The starting design was an 82-residue helical minibinder modelled against an ASCH domain-containing protein.

Target sequence: MKALTVQQPWAWAIMHGGKTIENRTQNWKYRGPLAIHAGARWSDRGAVSEVVDDAWAKHGGGRVRWDRLGFPMGAIVGVVDLVDVHPESGCCTPWGESAYVEHGGRERRRIVHLVLENPRPLPAPYPCSGALGLWTPPQDIVDHLVTESAGIG

Starting binder sequence: MTVDESLAELSPEELVFEAARFFLLGMTDKAIERVFRALKRKGKSKKEAEGMLKNTIEKEKGKLTSEEAKQRLFDILAKAYE

This is the structural model for those sequences.
């Protein structure tokens, strides 16, 4: 099983907010179960995202505006299925993003869309360190995730 | 507006609903405990809060079905009333 580290609140959006597309620049070949690790860093861009706000409201978050202290950090929060990876082509709205343009730079990084299905939140976050890119958790963590995610719909 | 200011605007019934909802949304135990502390600040006893939570869970019966999950949510409530 592979894992991907995602900043909050984007990890929440994947597990609970209907976020079916993760935006990266690497065209990984892996398909199958993907552990979602909530990173140690907060995403200020995610915190003010209208798409995340809409997901929060749609999924019953109500009027309470949580800060970073309300979200699990530095932990695996659940498992999804990575079913496809394709280059961005004006597709996969609202979660799929278009070409990335850096401030002050002249290069564009081609965005690929990681298509995620079947979110299976853990009953409780599993604290662990993350890594850059697509990484492999230790086997004891994988065994825990398989056991704890199998009975959750 | 702060989280505590937002919570202060909610009725006791809304606070109990939000606590159960935040539990289902994967929020931290401390976040959920903070919601129950707001309920305590509105003058609800632990026994009253437990009854309200039980009633809310029954209304949401297709969503919170695990007895272990229910017990964890009641444990968070109990911690808020310590």
């Amino acid at each position: 099983m592979k894992a991907l580290t995602v900043q909050q609140p984007w990890a929440w959006a994947i597990m609970h907010g209907g976020k079916t597309i993760e935006n990266r620049t690497q065209n990984w070949k892996y398909r199958g179960p993907l552990a979602i690790h909530a990173g140690a860093r907060w995403s200020d861009r995610g915190a003010v995202s209208e798409v995340v706000d809409d997901a929060w409201a749609k999924h019953g978050g109500g009027r309470v505006r949580w800060d970073r202290l309300g979200f699990p950090m530095g932990a695996i929060v659940g498992v999804v299925d990575l079913v496809d990876v394709h280059p961005e082509s004006g597709c996969c709205t609202p979660w799929g993003e278009s070409a990335y343009v850096e401030h002050g730079g002249r290069e564009r990084r081609r965005i690929v869309h990681l298509v995620l299905e079947n979110p299976r939140p853990l009953p409780a976050p599993y604290p662990c360190s993350g890594a850059l890119g697509l990484w492999t958790p230790p086997q004891d963590i994988v065994d825990h995730l398989v056991t704890e995610s199998a009975g959750i719909g | 507006m702060t989280v505590d200011e937002s919570l202060a605007e909610l009725s006791p019934e809304e606070l109990v609903f939000e606590a159960a909802r935040f539990f289902l949304l994967g929020m931290t135990d401390k976040a959920i405990e903070r919601v129950f502390r707001a309920l305590k600040r509105k003058g609800k006893s632990k026994k009253e809060a437990e009854g309200m939570l039980k009633n809310t869970i029954e209304k949401e019966k297709g969503k919170l079905t695990s007895e272990e999950a229910k017990q964890r949510l009641f444990d968070i409530l109990a911690k808020a009333y310590e």

The binder's second helix and the following loop lay across a patch of target aromatics (Trp12, His16, Trp56, His59, Trp66 and Phe71) beside a glycine-rich loop. Its first and third helices flanked target Trp66, and its fifth reached the backbone of target Pro123. All structures and binding effects described here were computed, not measured. Every substitution was made in the binder, on the current lead, which at first was the starting design.

## Design 1: positions 14 and 34

Glu14Tyr/Arg34Leu replaced a glutamate salt-bridged to target Arg63 and an arginine resting on target Trp66. With this pair, predicted binding weakened sharply, and the lead stood. No reliable complex emerged. Loss of the salt bridge, or of arginine's affinity for an aromatic face, may have been responsible.

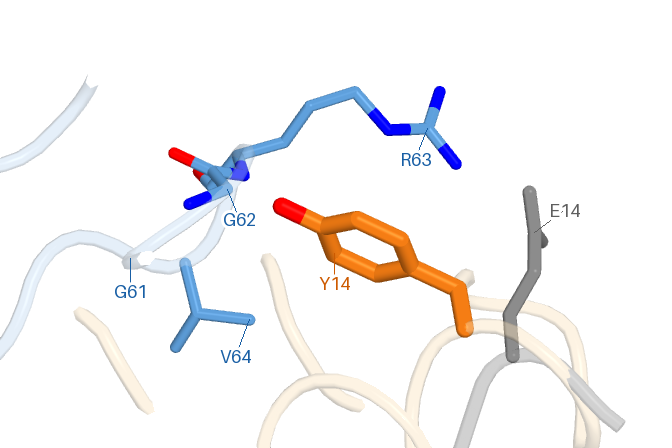
Glu14Tyr overlaid on the earlier pose near target Arg63 and Val64, with the old side chain gray, the new one orange and target residues blue. Each close-up shows one of several predicted models, with close polar atoms joined by dashes; the text goes by what most predictions agree on, which may be fewer bonds.

## Design 2: positions 28 and 31

Thr28Asn/Ala31Arg changed a threonine that touched target Gly70, Phe71 and Pro72, with a backbone hydrogen bond to Gly70, and an alanine facing target Trp66. The substitutions greatly reduced predicted binding and were dropped. The binder could not be placed with confidence, perhaps because a long arginine did not fit where alanine had sat.

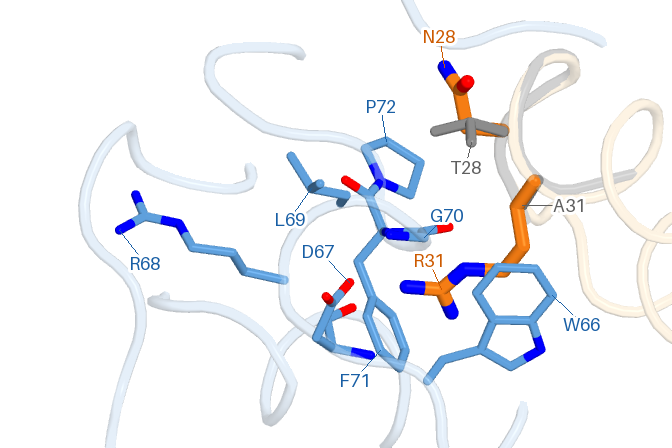
Thr28Asn/Ala31Arg overlaid on the earlier pose beside target Trp66, Gly70, Phe71 and Pro72.

## Design 3: positions 22 and 25

Phe22Tyr/Leu25Phe altered the centre of the interface. Phe22 had touched target Trp56, Gly61, Val64 and Trp66; Leu25 had met target His16 and His59, its backbone hydrogen-bonding to Trp12 and His16. Given these changes, the design was expected to surpass the current lead, and it took its place.

Phe25 kept both histidine contacts and the bond to His16, while Tyr22 retained only Trp56. The binder's third helix traded Trp66 contacts for others, including a salt bridge from Arg34 to target Asp67. A flat ring at position 25 plausibly suited its aromatic surroundings, though neither substitution was tested alone.

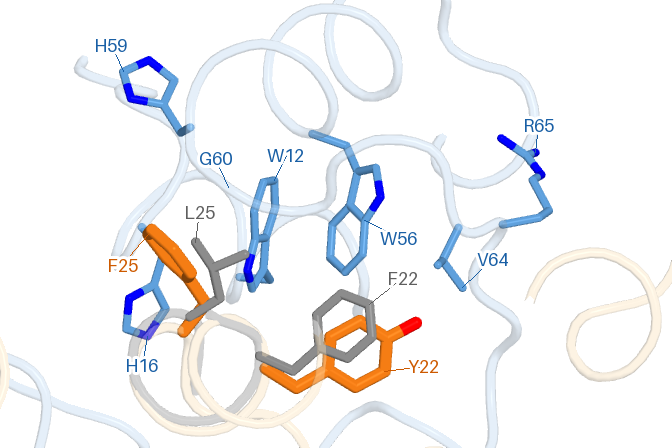
Phe22Tyr/Leu25Phe among target Trp12, His16, Trp56, His59 and Val64.

## Design 4: positions 21 and 27

Arg21Tyr/Met27Phe exchanged an arginine lying against target Gly60 and a methionine nestled among target Trp56, Gly70 and Phe71. Predicted affinity turned out far lower, and the pair was discarded. No dependable binding geometry was found. Rigid rings may have been unable to follow surfaces that the two flexible side chains had fitted.

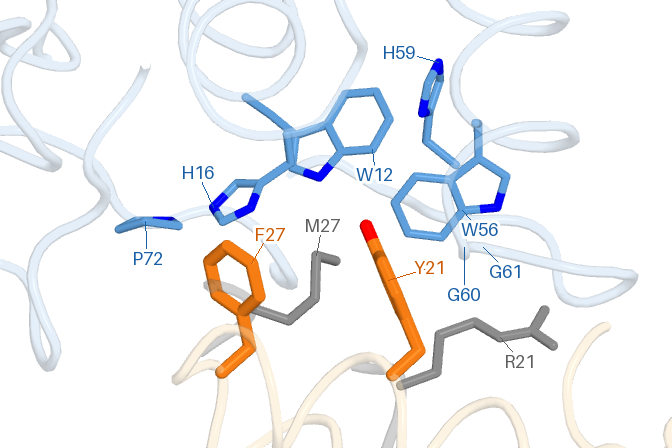
Arg21Tyr/Met27Phe overlaid on the earlier pose near target Trp56, His59, Gly60 and Pro72.

## Design 5: positions 18 and 28

Glu18Tyr/Thr28Ser replaced a glutamate touching target Val64 and a threonine that lay against target Gly70, Phe71 and Pro72 while hydrogen-bonding to the Leu69 and Gly70 backbone. The model indicated much improved binding, and this became the current lead.

Tyr18 settled on target Gly61 and Gly62, and Ser28 kept both hydrogen bonds while giving up threonine's packing. Binder Tyr22 gained a hydrogen bond to the Gly61 backbone and regained Trp66, although the salt bridge to target Asp67 disappeared. Glycines leave their backbone exposed to a flat ring, so better coverage of this loop may explain the pair's gain.

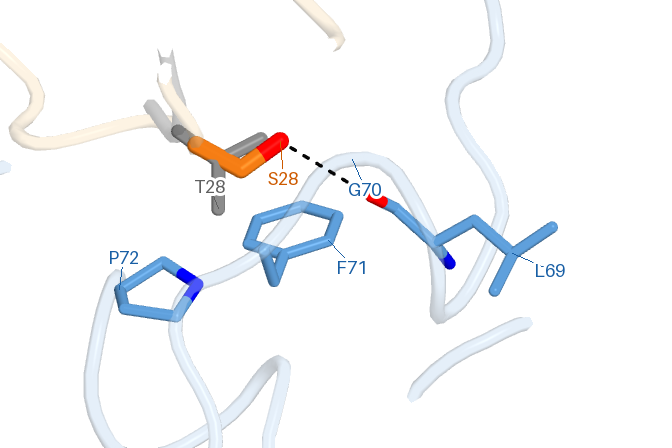
Thr28Ser beside target Leu69, Gly70, Phe71 and Pro72.

## Design 6: positions 20 and 33

Ala20Phe/Glu33Gln involved two residues with no persistent target contact. With these substitutions, predicted binding improved, and both were carried into the new lead. Neither new side chain engaged the target, so the contacts did not explain the gain; an effect on the binder's own fold was possible.

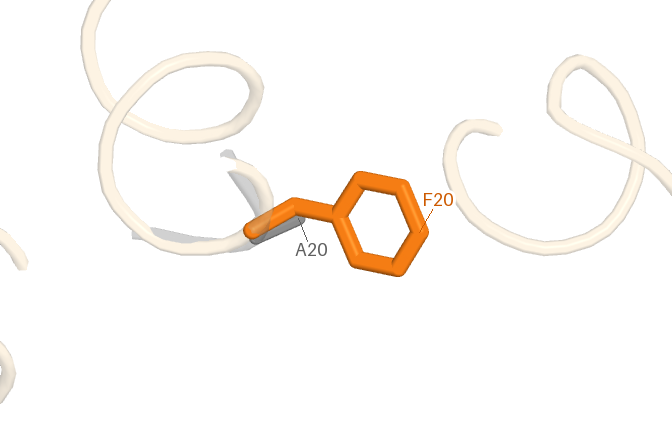
Ala20Phe, with no target residue near enough to be drawn.

## Design 7: positions 25 and 34

Phe25Tyr/Arg34Asn added a hydroxyl to a ring now surrounded by target Trp12, His16, Trp56 and Gly61, and shortened the arginine on target Trp66. The effect was a large reduction in predicted binding, leaving the lead unchanged.

Tyr25 hydrogen-bonded to the target His59 backbone, but both it and binder Tyr22 lost hold of Gly61, and Asn34 no longer reached Trp66. The new bond apparently did not repay those losses.

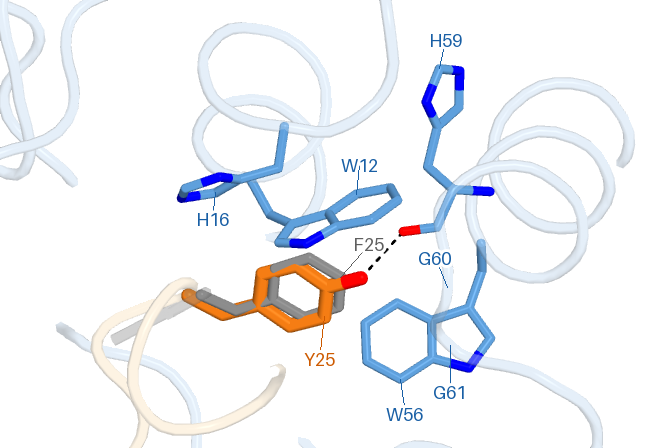
Phe25Tyr among target Trp12, His16, Trp56, His59 and Gly61.

## Design 8: positions 26 and 27

Gly26Ala/Met27Asn changed a loop glycine that grazed target Pro72 and Pro125, and the methionine contacting target Trp56, Trp66, Gly70 and Phe71. The design was expected to fall far short of the current lead and was set aside. Its placement was uncertain. Short, polar asparagine seemed a poor match for an aromatic pocket, and alanine may also have strained the turn.

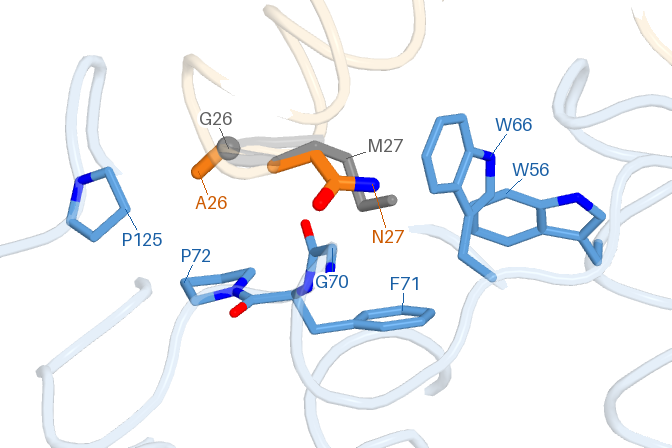
Gly26Ala/Met27Asn overlaid on the earlier pose near target Trp56, Trp66, Phe71, Pro72 and Pro125.

## Design 9: positions 22 and 25

Tyr22Phe/Phe25Tyr moved a hydroxyl from one ring to the other. Tyr22 had touched target Trp56 and Trp66 and hydrogen-bonded to Gly61; Phe25 had met target Trp12, His16, Trp56 and Gly61. Computed affinity came out much lower, and the lead was retained.

Phe22 touched only target Trp56 and Val64, Tyr25 again bonded to the His59 backbone, and binder Tyr18 lost target Gly62. Both designs containing Tyr25 thus lacked the hydrogen bond to Gly61, suggesting that the hydroxyl was more useful at position 22.

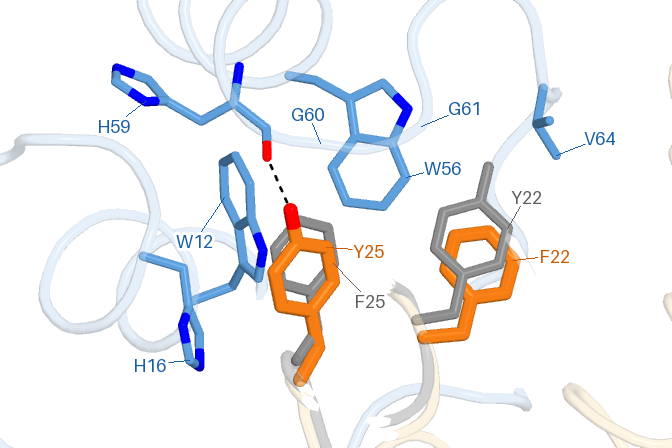
Tyr22Phe/Phe25Tyr near target Trp56, His59, Gly60, Gly61 and Val64.

## Design 10: positions 21 and 24

Arg21Ile/Leu24Val replaced an arginine that touched target Gly60 and hydrogen-bonded to the His59 backbone, and a leucine brushing target His16. The prediction was severely impaired binding, and the pair was not kept. No trustworthy complex formed. Isoleucine could not supply arginine's hydrogen bond, and two β-branched residues may have unsettled the helix.

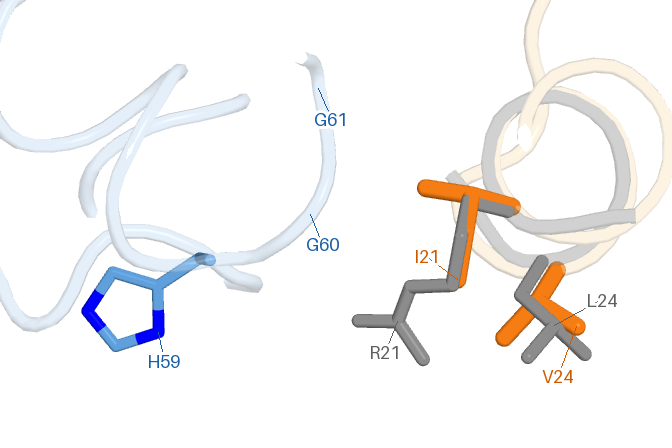
Arg21Ile/Leu24Val overlaid on the earlier pose near target His59, Gly60 and Gly61.

## Design 11: positions 34 and 35

Arg34Ile/Val35Pro altered two third-helix residues that leaned on target Trp66. With both changed, modelled binding weakened greatly, so the lead remained. Ile34 still touched Trp66, but Pro35 did not. Proline lacks the amide hydrogen that a helix needs and may have distorted this one.

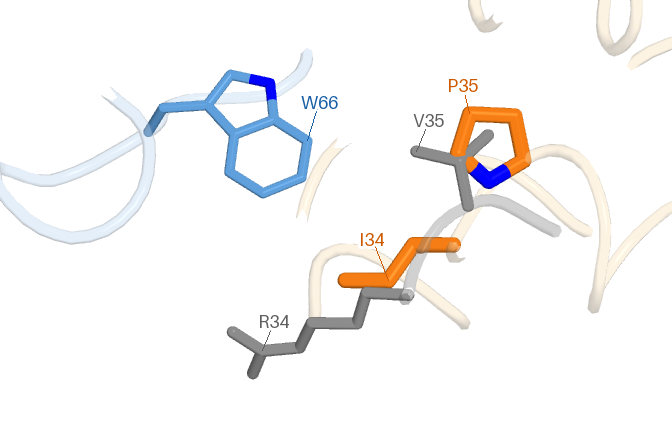
Arg34Ile/Val35Pro beside target Trp66.

## Design 12: positions 7 and 18

Leu7Glu/Tyr18Trp changed a leucine just within reach of target Val64 and the tyrosine covering target Gly60, Gly61 and Gly62. These substitutions cut predicted binding steeply and were abandoned. The model settled on no convincing arrangement. The larger indole may have fitted the glycine loop poorly, or glutamate may have disturbed a nonpolar position.

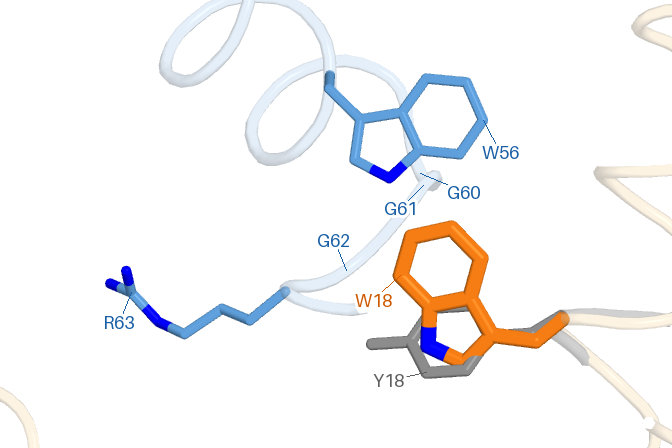
Tyr18Trp overlaid on the earlier pose near target Trp56 and the Gly60 to Arg63 loop.

## Design 13: positions 7 and 31

Leu7Met/Ala31Val varied the leucine skimming target Val64 and the alanine against target Trp66. The design was expected to roughly equal the current lead, which was kept.

Met7 lightly touched Val64 and Trp66, and Val31 added target Gly70. However, binder Ser6 lost Val64, and Ser28 lost its bond to target Leu69. Modest nonpolar changes seemed tolerable here, with gains and losses perhaps cancelling.

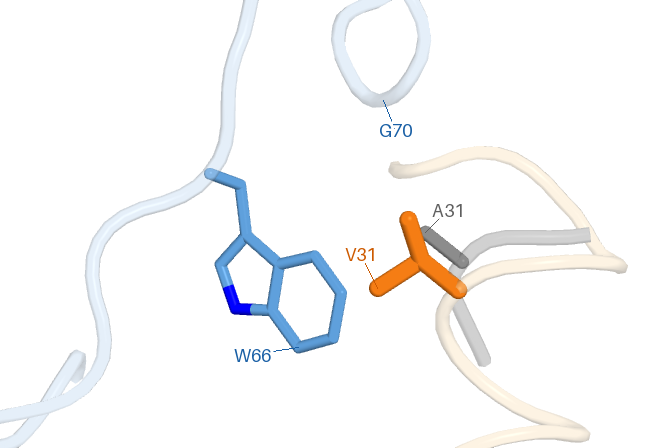
Ala31Val beside target Trp66 and Gly70.

## Design 14: positions 27 and 70

Met27Asn/Lys70Tyr replaced the methionine lodged among target Trp56, Trp66, Gly70 and Phe71, and a binder lysine with no lasting target contact. Predicted affinity proved far lower, and the lead held. The complex was again poorly defined. Asn27 had now failed alongside two different substitutions, making it the likelier cause.

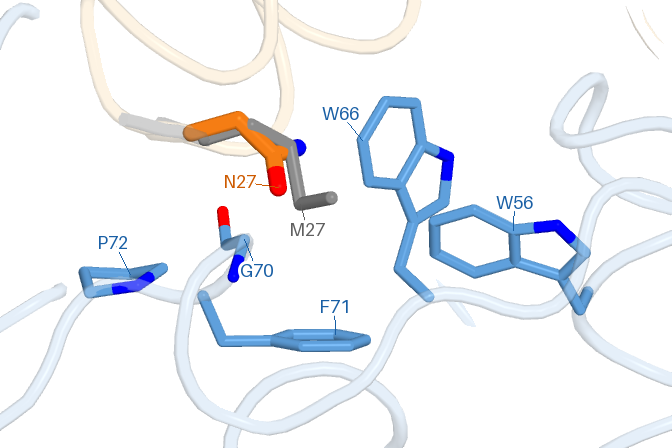
Met27Asn overlaid on the earlier pose among target Trp56, Trp66, Gly70 and Phe71.

## Design 15: positions 28 and 72

Ser28Gly/Arg72Leu changed two binder residues that hydrogen-bonded to target backbone, the serine to Leu69 and Gly70 and the arginine to Pro123. The model reported heavily impaired binding, and neither was adopted. No orientation could be trusted. Both side chains had lost their hydrogen-bond donors, and glycine may also have loosened the loop.

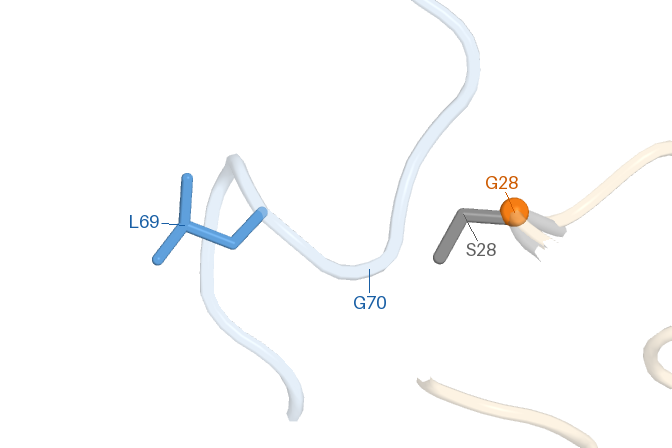
Ser28Gly overlaid on the earlier pose beside target Leu69 and Gly70.

## Design 16: positions 22 and 24

Tyr22Met/Leu24Lys replaced the tyrosine bridging target Trp56, Gly61 and Trp66, and the leucine at the edge of target His16. With this pair, predicted binding fell markedly, and the lead was unchanged. The binder's position was unresolved. Methionine offered neither a ring for the tryptophans nor a hydroxyl for Gly61, though the added lysine charge could also have mattered.

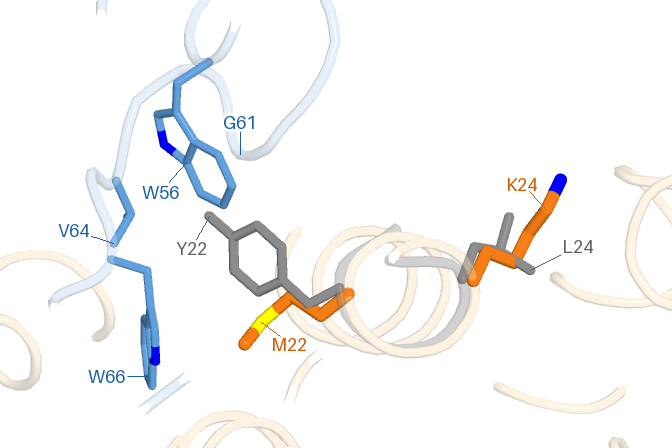
Tyr22Met/Leu24Lys near target Trp56, Gly61, Val64 and Trp66.

## Design 17: positions 3 and 10

Val3Tyr/Leu10Ser changed a valine resting on target Val64 and Trp66 and a leucine in slight contact with Val64. The result was a large drop in predicted binding, and the design was passed over. No credible complex was obtained. Tyrosine may have crowded this flank, while serine may have weakened the packing that positioned the first helix.

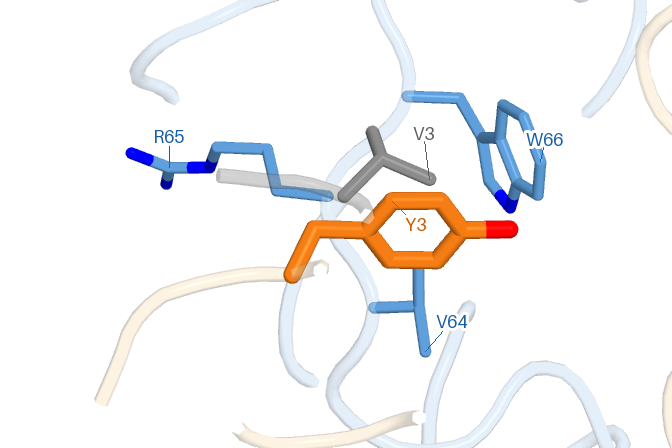
Val3Tyr overlaid on the earlier pose beside target Val64, Arg65 and Trp66.

## Design 18: positions 27 and 72

Met27Gln/Arg72Phe replaced the methionine among target Trp56, Trp66, Gly70 and Phe71, and the arginine bonded to the target Pro123 backbone. The design was expected to fall far below the current lead and was not retained. Its binding mode was indeterminate. Glutamine roughly matched methionine's length but brought an amide into a nonpolar site, and phenylalanine could not donate the bond to Pro123.

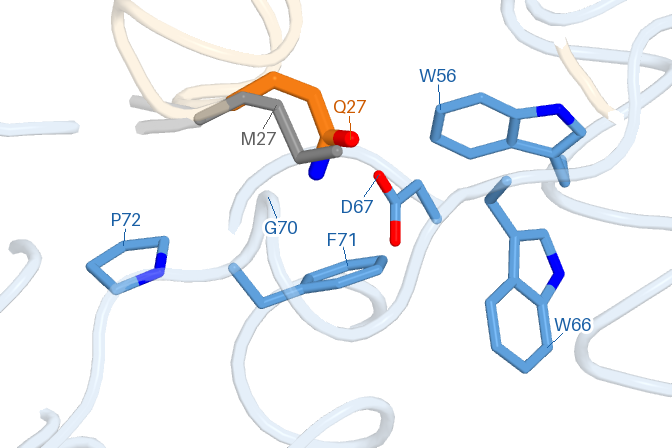
Met27Gln among target Trp56, Trp66, Gly70 and Phe71.

## The final design

The best overall was design 6, carrying Glu18Tyr/Ala20Phe/Phe22Tyr/Leu25Phe/Thr28Ser/Glu33Gln. It had a confidently modelled interface and far better predicted binding than the start.

Final binder sequence: MTVDESLAELSPEELVFYAFRYFLFGMSDKAIQRVFRALKRKGKSKKEAEGMLKNTIEKEKGKLTSEEAKQRLFDILAKAYE

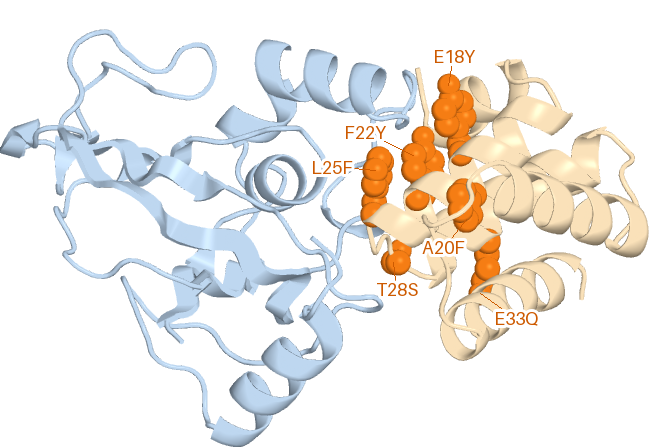
The final complex, with the target pale blue, the binder pale orange and side chains that differ from the start as orange spheres.

## What the predictions favor

Because substitutions came in pairs, each single-position preference is an inference. The predictions favored three aromatics on the binder's second helix: Tyr18 over the target's glycine loop, Tyr22 touching target Trp56 and Trp66 while bonding to Gly61, and Phe25 among target Trp12, His16 and Trp56. In the next loop they favored flexible, nonpolar Met27 for the aromatic pocket and small, hydroxyl-bearing Ser28 against the target Leu69 and Gly70 backbone.

Around this core, the models preferred arginines at binder positions 21 and 72, bonding to the backbone of target His59 and Pro123, and at 34, lying on target Trp66. Compact nonpolar residues at 3, 31 and 35 completed the cover of that tryptophan. The changes to avoid, on this evidence, were amides or a ring at 27, tyrosine at 25 or 3, tryptophan at 18, a long charged residue at 31, proline at 35, and removal of any of the three arginines.